The site on this bacterial 1-acyl-sn-glycerol-3-phosphate acyltransferase posed a problem of mixed chemistry. A loop and the neighboring helices offered hydrophobic side chains and an exposed tyrosine, interspersed with several lysines and an aspartate. A nanobody had to cover the nonpolar surface without stranding those charges. Computer prediction, with no laboratory assay, supplied every structure and outcome described here.

Target sequence: MTLTSHIIVLLAKMFSGFTVRWVDCQPDTCQRIYFANHTSHLDAVVLWSALPHEIRSLTRPVAAKDYWTGSWFKEHIARSFNALLIDRKEIKVHKSPIDIMIRQMGDLYSLIVFPEGSRSAGEEMSDFKSGLYYLGKKRPDLELVPVYIENLNRILPRGEVLPVPLLSCITIGAPIFLETGEPKADFLRRARQAVLQLKEV

Starting nanobody: QVQLVESGGGLVQAGGSLRLSCAASGSISYIYSMGWYRQAPGKQRELVAAIYGNGKIEYADSVKGRFTLSRDNAKNTVYLQMNSLKPEDTAVYYCNVDSDEDYWGQGTQVTVSS

Backbone model:
Amino acid sequence: MTLTSHIIVLLAKMFSGFTVRWVDCQPDTCQRIYFANHTSHLDAVVLWSALPHEIRSLTRPVAAKDYWTGSWFKEHIARSFNALLIDRKEIKVHKSPIDIMIRQMGDLYSLIVFPEGSRSAGEEMSDFKSGLYYLGKKRPDLELVPVYIENLNRILPRGEVLPVPLLSCITIGAPIFLETGEPKADFLRRARQAVLQLKEV
Amino acid sequence: QVQLVESGGGLVQAGGSLRLSCAASGSISYIYSMGWYRQAPGKQRELVAAIYGNGKIEYADSVKGRFTLSRDNAKNTVYLQMNSLKPEDTAVYYCNVDSDEDYWGQGTQVTVSS
């Protein structure tokens, strides 16, 4: 695991050539929820790899199980990221993905989530789905940290090409919290704007 | 699509009781919350009670101790037992189900007379 993790980080740096900026936010091993825009199959790998080792070892990217359990290679990669795989078979009408995430993060792990729910098909960031709100409502103590990921795949249509080396710029911004009494729609709009404003930094 | 069937509203005297019911059907993968909101004339829609996926229930302060929310998971149905009703509880009550999109019922009128 540790050796495979170092190899993955090295390969990501060699092939995607990314820079990381922390704007009004300091790296910290404290439990956080990093939420980012999603336009590329590699976004989870790139963001996870960009975190300092101490933070990365305590951070779990959330991903769909069906994508990452198709082969031994994908399963090995997912284990190397310490990925939190959401099994659609475990999701029930009254057992949501949020319940699984809260249980799996416990008091130790930070999460990386993509509140758009899927990769954006266009150039504009989609509206955020409800999940981020319920994470903040369930754990109001946690810093919600906006992240903007800029990838070259904004030129290539989503899902129409194989993964290619990308230049990526990752901007990690000031934490936000769900405010007491804040309506869901207002919070999700504010969270989306927090990510969008990092594009210009 | 998710479909919501509401029932149980009506006219009742102060101090009386009503039970609201909302059944959710259709293509439901998961539910973050189910519950009831209300809107009195000239006022904003407000939360009355909600039950979350983990079974935790949240009540508005104005209804704590008088209203009880319950859920039948097998039927995807939520019930609001409203006891000790007051004239200020008069409103249109809307069922809400959040499954990444908000689904709303058509509303049922509850009128509490003096």

Numbering runs sequentially along each chain, rather than by an antibody scheme. At the start, the binder's CDR1 lay along the target loop from I91 to S96 and reached the helical Y134. CDR2 met target K137, CDR3 met target K184, and framework residues gathered around target H94. Each round altered the parent sequence, meaning the best design up to that point.

Round 1 made the CDR3 replacement D102E, which scored below the starting design. Binder D102 had formed a salt bridge with target K184. Glutamate kept the charge and added a methylene, yet the variant could not be placed reliably, so the contacts left the drop unexplained.

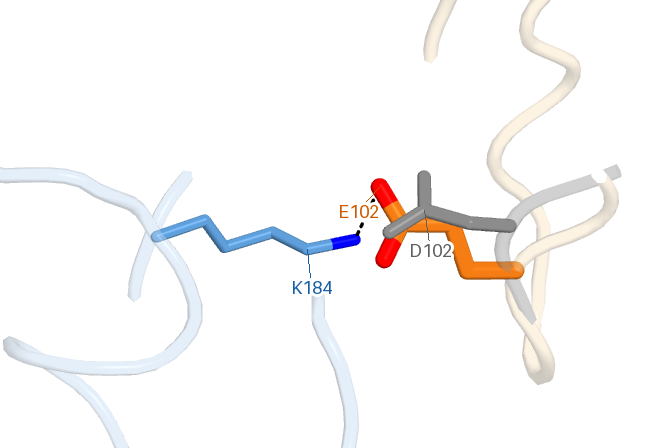
D102E beside target K184, with the old side chain in gray, the new one in orange and target residues in blue. Throughout, dashed lines are the polar contacts of just the one model drawn; the description keeps to bonds found in a majority of the models.

Round 2 combined Y30F and S33A in CDR1 with G53V in CDR2, and was predicted to destabilize the complex greatly. Binder Y30 had rested on target I91, S96 and P97, S33 had hydrogen-bonded to target Y134, and G53 had grazed target H94 and D99. No dependable pose emerged. Either missing hydroxyl, or the bulk of valine, could have been responsible.

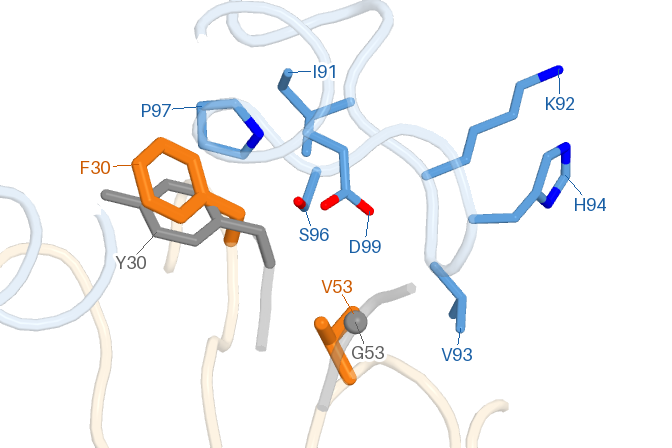
Y30F and G53V with target residues I91 to H94, S96, P97 and D99.

In round 3, the CDR2 replacement N54D was predicted to stabilize the complex. The asparagine had only brushed target D99 and K138, whereas aspartate made a salt bridge with K138. Adding a charge with almost no change in shape probably turned a passing contact into a useful one. N54D entered the parent sequence.

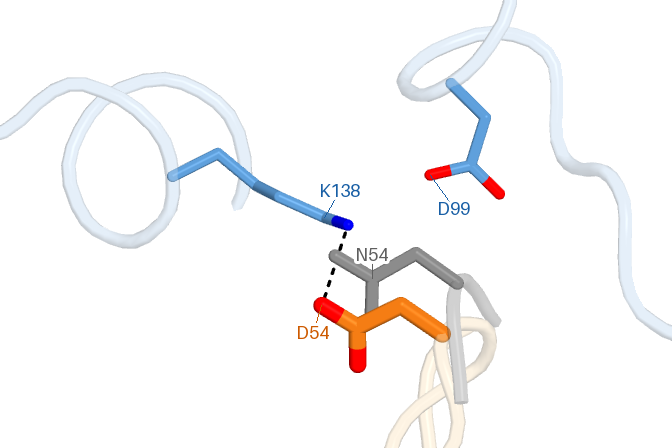
N54D near target D99 and K138.

Y30W, G53P and E58P, tried together in round 4, scored far below the parent sequence. They enlarged the ring lying on target I91, S96 and P97, stiffened CDR2 near target H94, and removed the acid paired with target K137. Proline also lacks a backbone hydrogen-bond donor and may have distorted the loop. The binder's position became uncertain, and no single cause could be assigned.

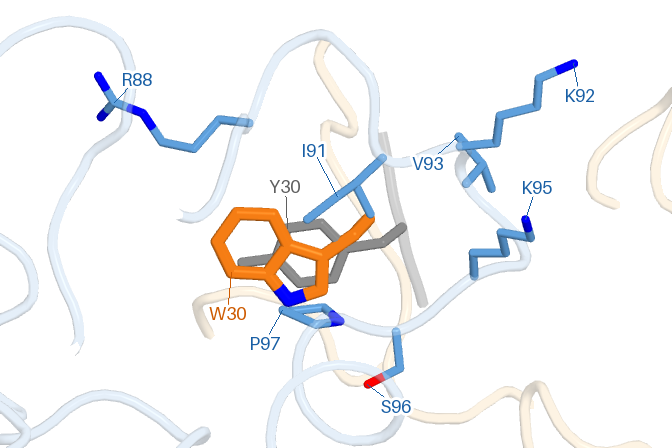
Y30W among target residues including R88, I91, V93, S96 and P97.

Round 5 reversed a CDR2 charge with K56D and was expected to hurt. The lysine had lacked a consistent partner, and the aspartate gained a salt bridge with target K138. In CDR1, however, I28 left target V93, I31 lost its backbone hydrogen bond to that residue, and Y30 slipped off target S96. These losses apparently outweighed both the bridge and new contacts with target R88, P97 and D99.

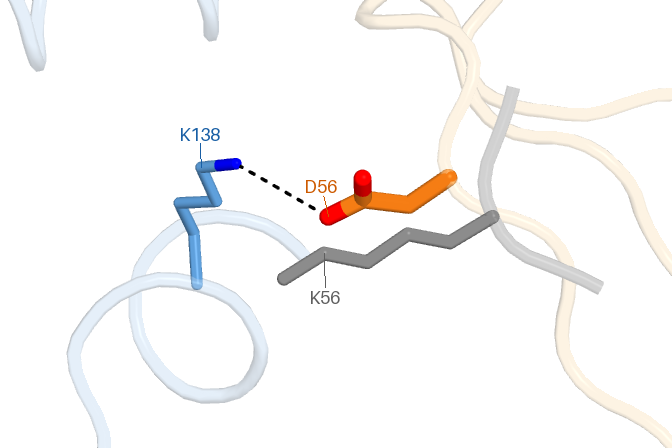
K56D next to target K138.

Round 6 introduced Y32R, Y52D and D102K, one in each CDR, and was expected to hurt badly. Binder Y32 had spanned target S96, I98, S130, G131 and Y134, while Y52 had leaned on target Y134 and K137. Both rings gave way to charged groups, and the acid facing target K184 became a potentially repulsive lysine. Any of these could explain why no convincing pose was found.

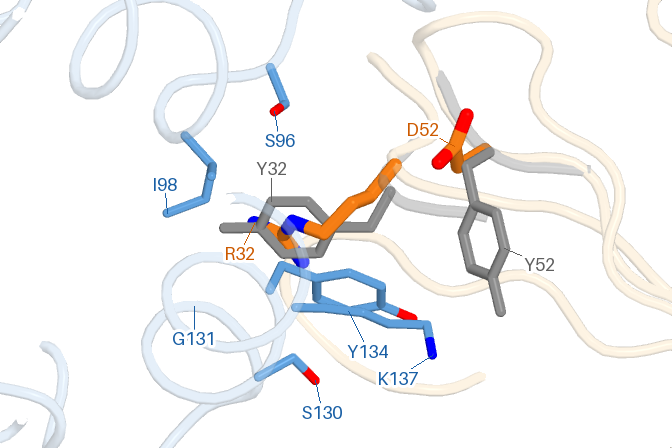
Y32R and Y52D, with the variant overlaid on the earlier design's pose, near target S96, I98, S130, G131, Y134 and K137.

Y30R alone, in round 7, scored far below the parent sequence. The variant had no trustworthy placement, but the tyrosine's former partners, target I91, S96 and P97, suggested a reason. A flexible, charged arginine was probably a poor substitute for a flat ring on that largely nonpolar patch.

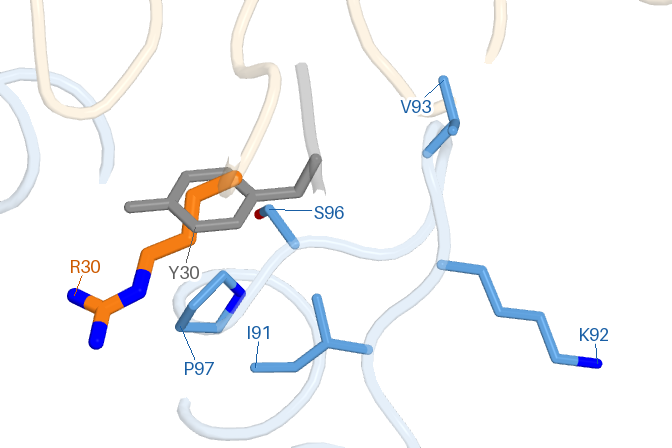
Y30R, overlaid on the earlier design's pose, beside target I91, K92, V93, S96 and P97.

Round 8 joined S29Y and I31V in CDR1 to E101D in CDR3, a set predicted to destabilize the complex. Binder S29 and I31 had both hydrogen-bonded to target V93, backbone to backbone, and neither replacement kept its bond. V31 still touched V93, but Y29 merely skimmed target R88, K89, I91 and K92, and binder I28 and Y32 lost their respective contacts with V93 and S96. Previously unengaged position 101 gained a salt bridge to target K129, and binder D100 gained one to target R88. These seemingly could not make up for the looser hold on the loop.

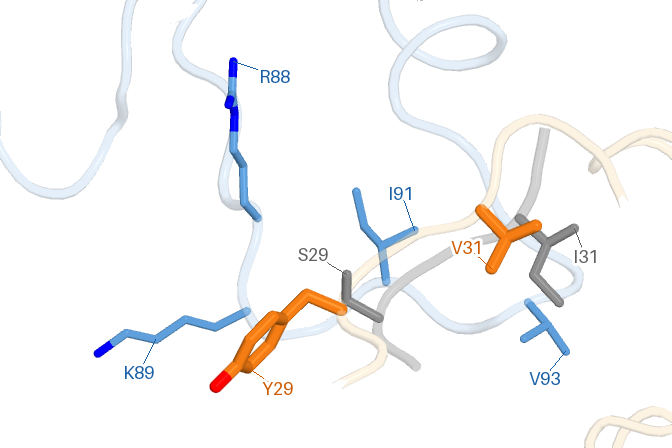
S29Y and I31V with target R88, K89, I91 and V93.

The replacements in round 9 were S33R, I57T and D102E, and together they scored below the parent sequence. R33 still lay against target Y134 but lacked serine's hydrogen bond. Position 57 in CDR2 had no lasting contact before or after, and E102 kept the bridge to target K184. The binder shifted, losing contacts with target V93 and S96 and bringing its D54 close to the similarly charged target D99. Arginine's bulk was a plausible cause, though it was not tested alone.

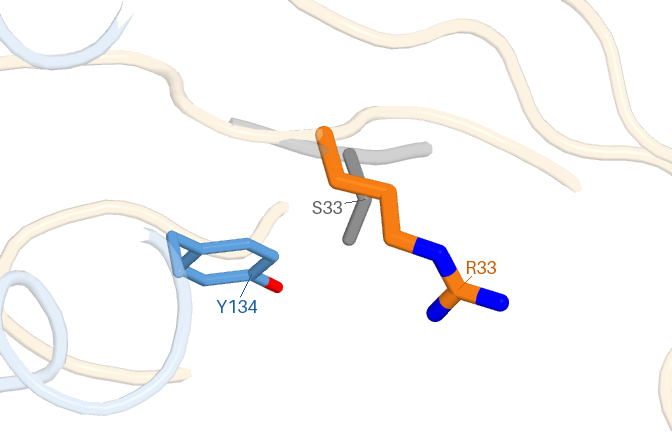
S33R against target Y134.

Round 10 tried D54S, which was expected to hurt. The salt bridge with target K138 disappeared, and serine found no regular partner. Since both neutral residues tried here fared worse than aspartate, the negative charge was probably what mattered.

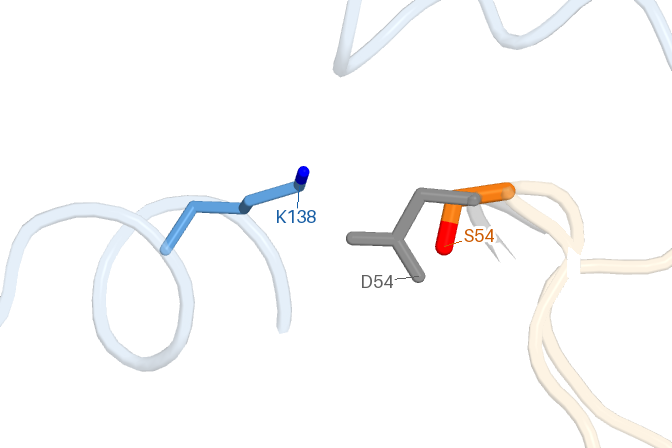
D54S near target K138.

In round 11, K56D, D100E and D102E together scored above the parent sequence. Binder D56 bridged to target K138, E102 maintained the bridge to target K184, and position 100 gave up faint contacts with target K129 and S130. Binder Y32 left target G131 and D54 neared target D99, but unlike in round 5, the hold on V93 survived. K56D and D102E had each scored lower alone, the latter on the starting design, and D100E was never isolated. The gain could therefore be credited only to the combination, and all three were carried forward.

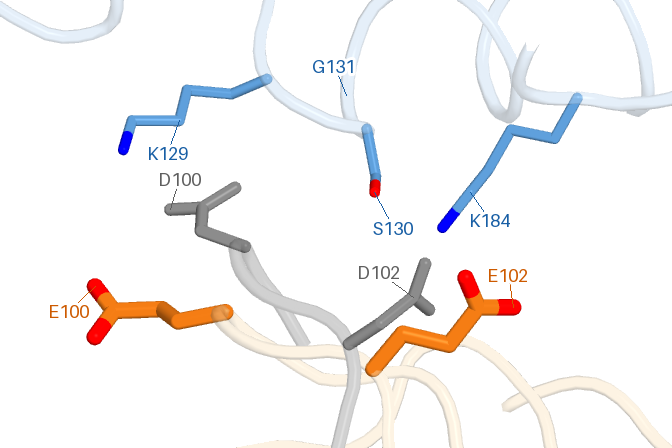
D102E and D100E with target K129, S130, G131 and K184.

Y30N, the replacement in round 12, was predicted to destabilize the complex severely. Of the tyrosine's partners, target I91, S96 and P97, the small polar asparagine retained only P97. Binder I28 and I31 also lost their packing and backbone bond, respectively, at target V93, while Y32 moved from target S96 toward P97 and G131. The tyrosine therefore seemed to steady much of CDR1.

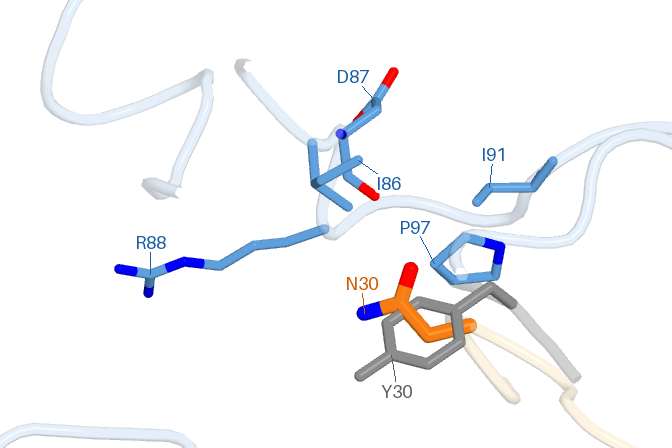
Y30N, with the old binder overlaid on the new pose, near target I86, D87, R88, I91 and P97.

Round 13 placed D98Y in CDR3, and it scored far below the parent sequence. Binder D98 had sat against target Y134, hydrogen-bonded to it and formed a salt bridge with target K184. A large neutral ring could not supply that charge and may have crowded the junction, although the pose was too uncertain to show this.

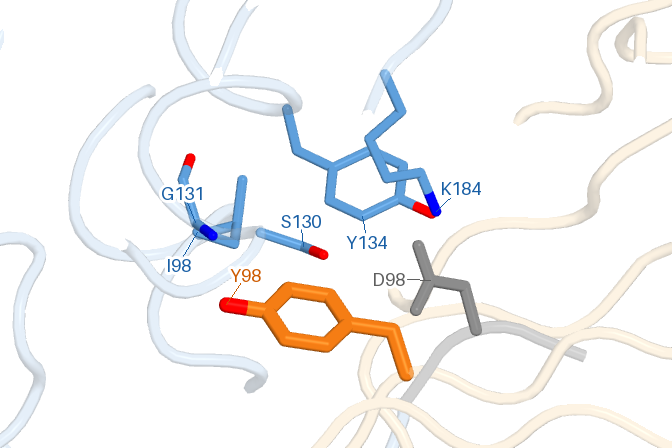
D98Y among target I98, S130, G131, Y134 and K184.

With G53Y, round 14 was expected to hurt substantially. Glycine had made only glancing contact with target H94 and D99, whereas tyrosine pressed against target S96, I98 and D99. The binder moved, and although its E101 reached target K129, CDR1 lost contacts with V93 and S96. The new ring probably acted as a wedge. Limited room here would also fit the earlier variants containing valine or proline.

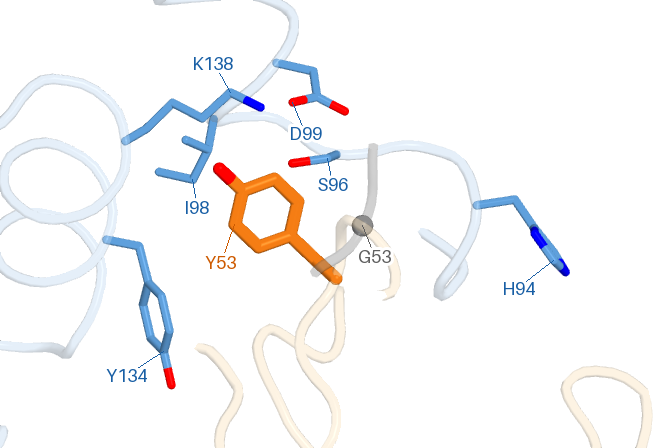
G53Y with target H94, S96, I98, D99, Y134 and K138.

Round 15 applied Y30R to the updated parent sequence and was predicted to destabilize the complex sharply. This time a pose was available. Arginine kept target P97, abandoned I91 and S96, and lay against target R88, putting positive charges together. As with asparagine, the packing of binder I28 and the backbone bond of I31 at target V93 were lost, supporting the idea that the tyrosine held CDR1 in place.

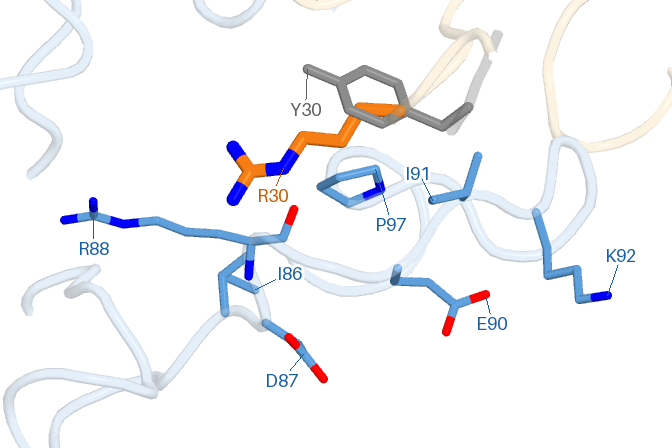
Y30R near target I86, D87, R88, E90, I91, K92 and P97.

In round 16, S33Y scored far below the parent sequence. Serine had nestled against target Y134 and hydrogen-bonded to it, and the variant yielded no credible pose. Tyrosine also carries a hydroxyl, but much farther from the backbone. Together with the alanine and arginine variants, this suggested a need for both small size and hydrogen bonding.

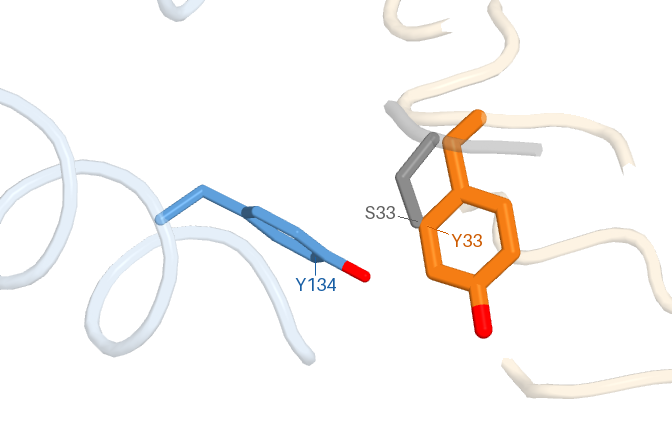
S33Y beside target Y134.

The best design overall came from round 11 and carried N54D, K56D, D100E and D102E. It scored far above the start, with moderate confidence in its predicted interface.

Final nanobody: QVQLVESGGGLVQAGGSLRLSCAASGSISYIYSMGWYRQAPGKQRELVAAIYGDGDIEYADSVKGRFTLSRDNAKNTVYLQMNSLKPEDTAVYYCNVDSEEEYWGQGTQVTVSS

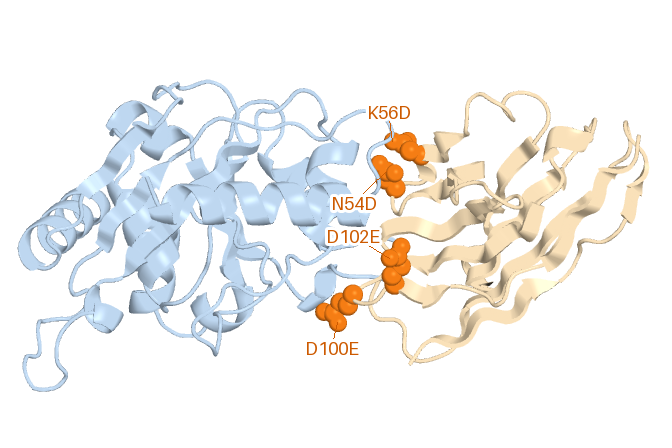
The whole final complex, with the target in pale blue, the binder in pale orange and the side chains that differ from the start as orange spheres.

For this target, the predictions favored a preserved CDR1 supported by well-placed acids. Binder Y30 covered target I91, S96 and P97, and no substitute improved on it, although other aromatics were tried only in combinations. Hydrophobic I28 and I31, along with backbone hydrogen bonding, held target V93. Target Y134 was best served by the rings of binder Y32 and Y52, a small hydroxyl at 33 and aspartate at 98. Framework R71, N73 and N76 surrounded target H94 but were never varied.

The preferred charges were aspartate at binder position 54 facing target K138, glutamate at 58 facing K137, and acids at 98 and 102 facing K184. D56 and E102 were favored only together with E100. The predictions argued against bulk at binder positions 33, 53 and 98, against arginine or asparagine at 30, and against any new salt bridge or packing that came at the cost of the hold on target V93.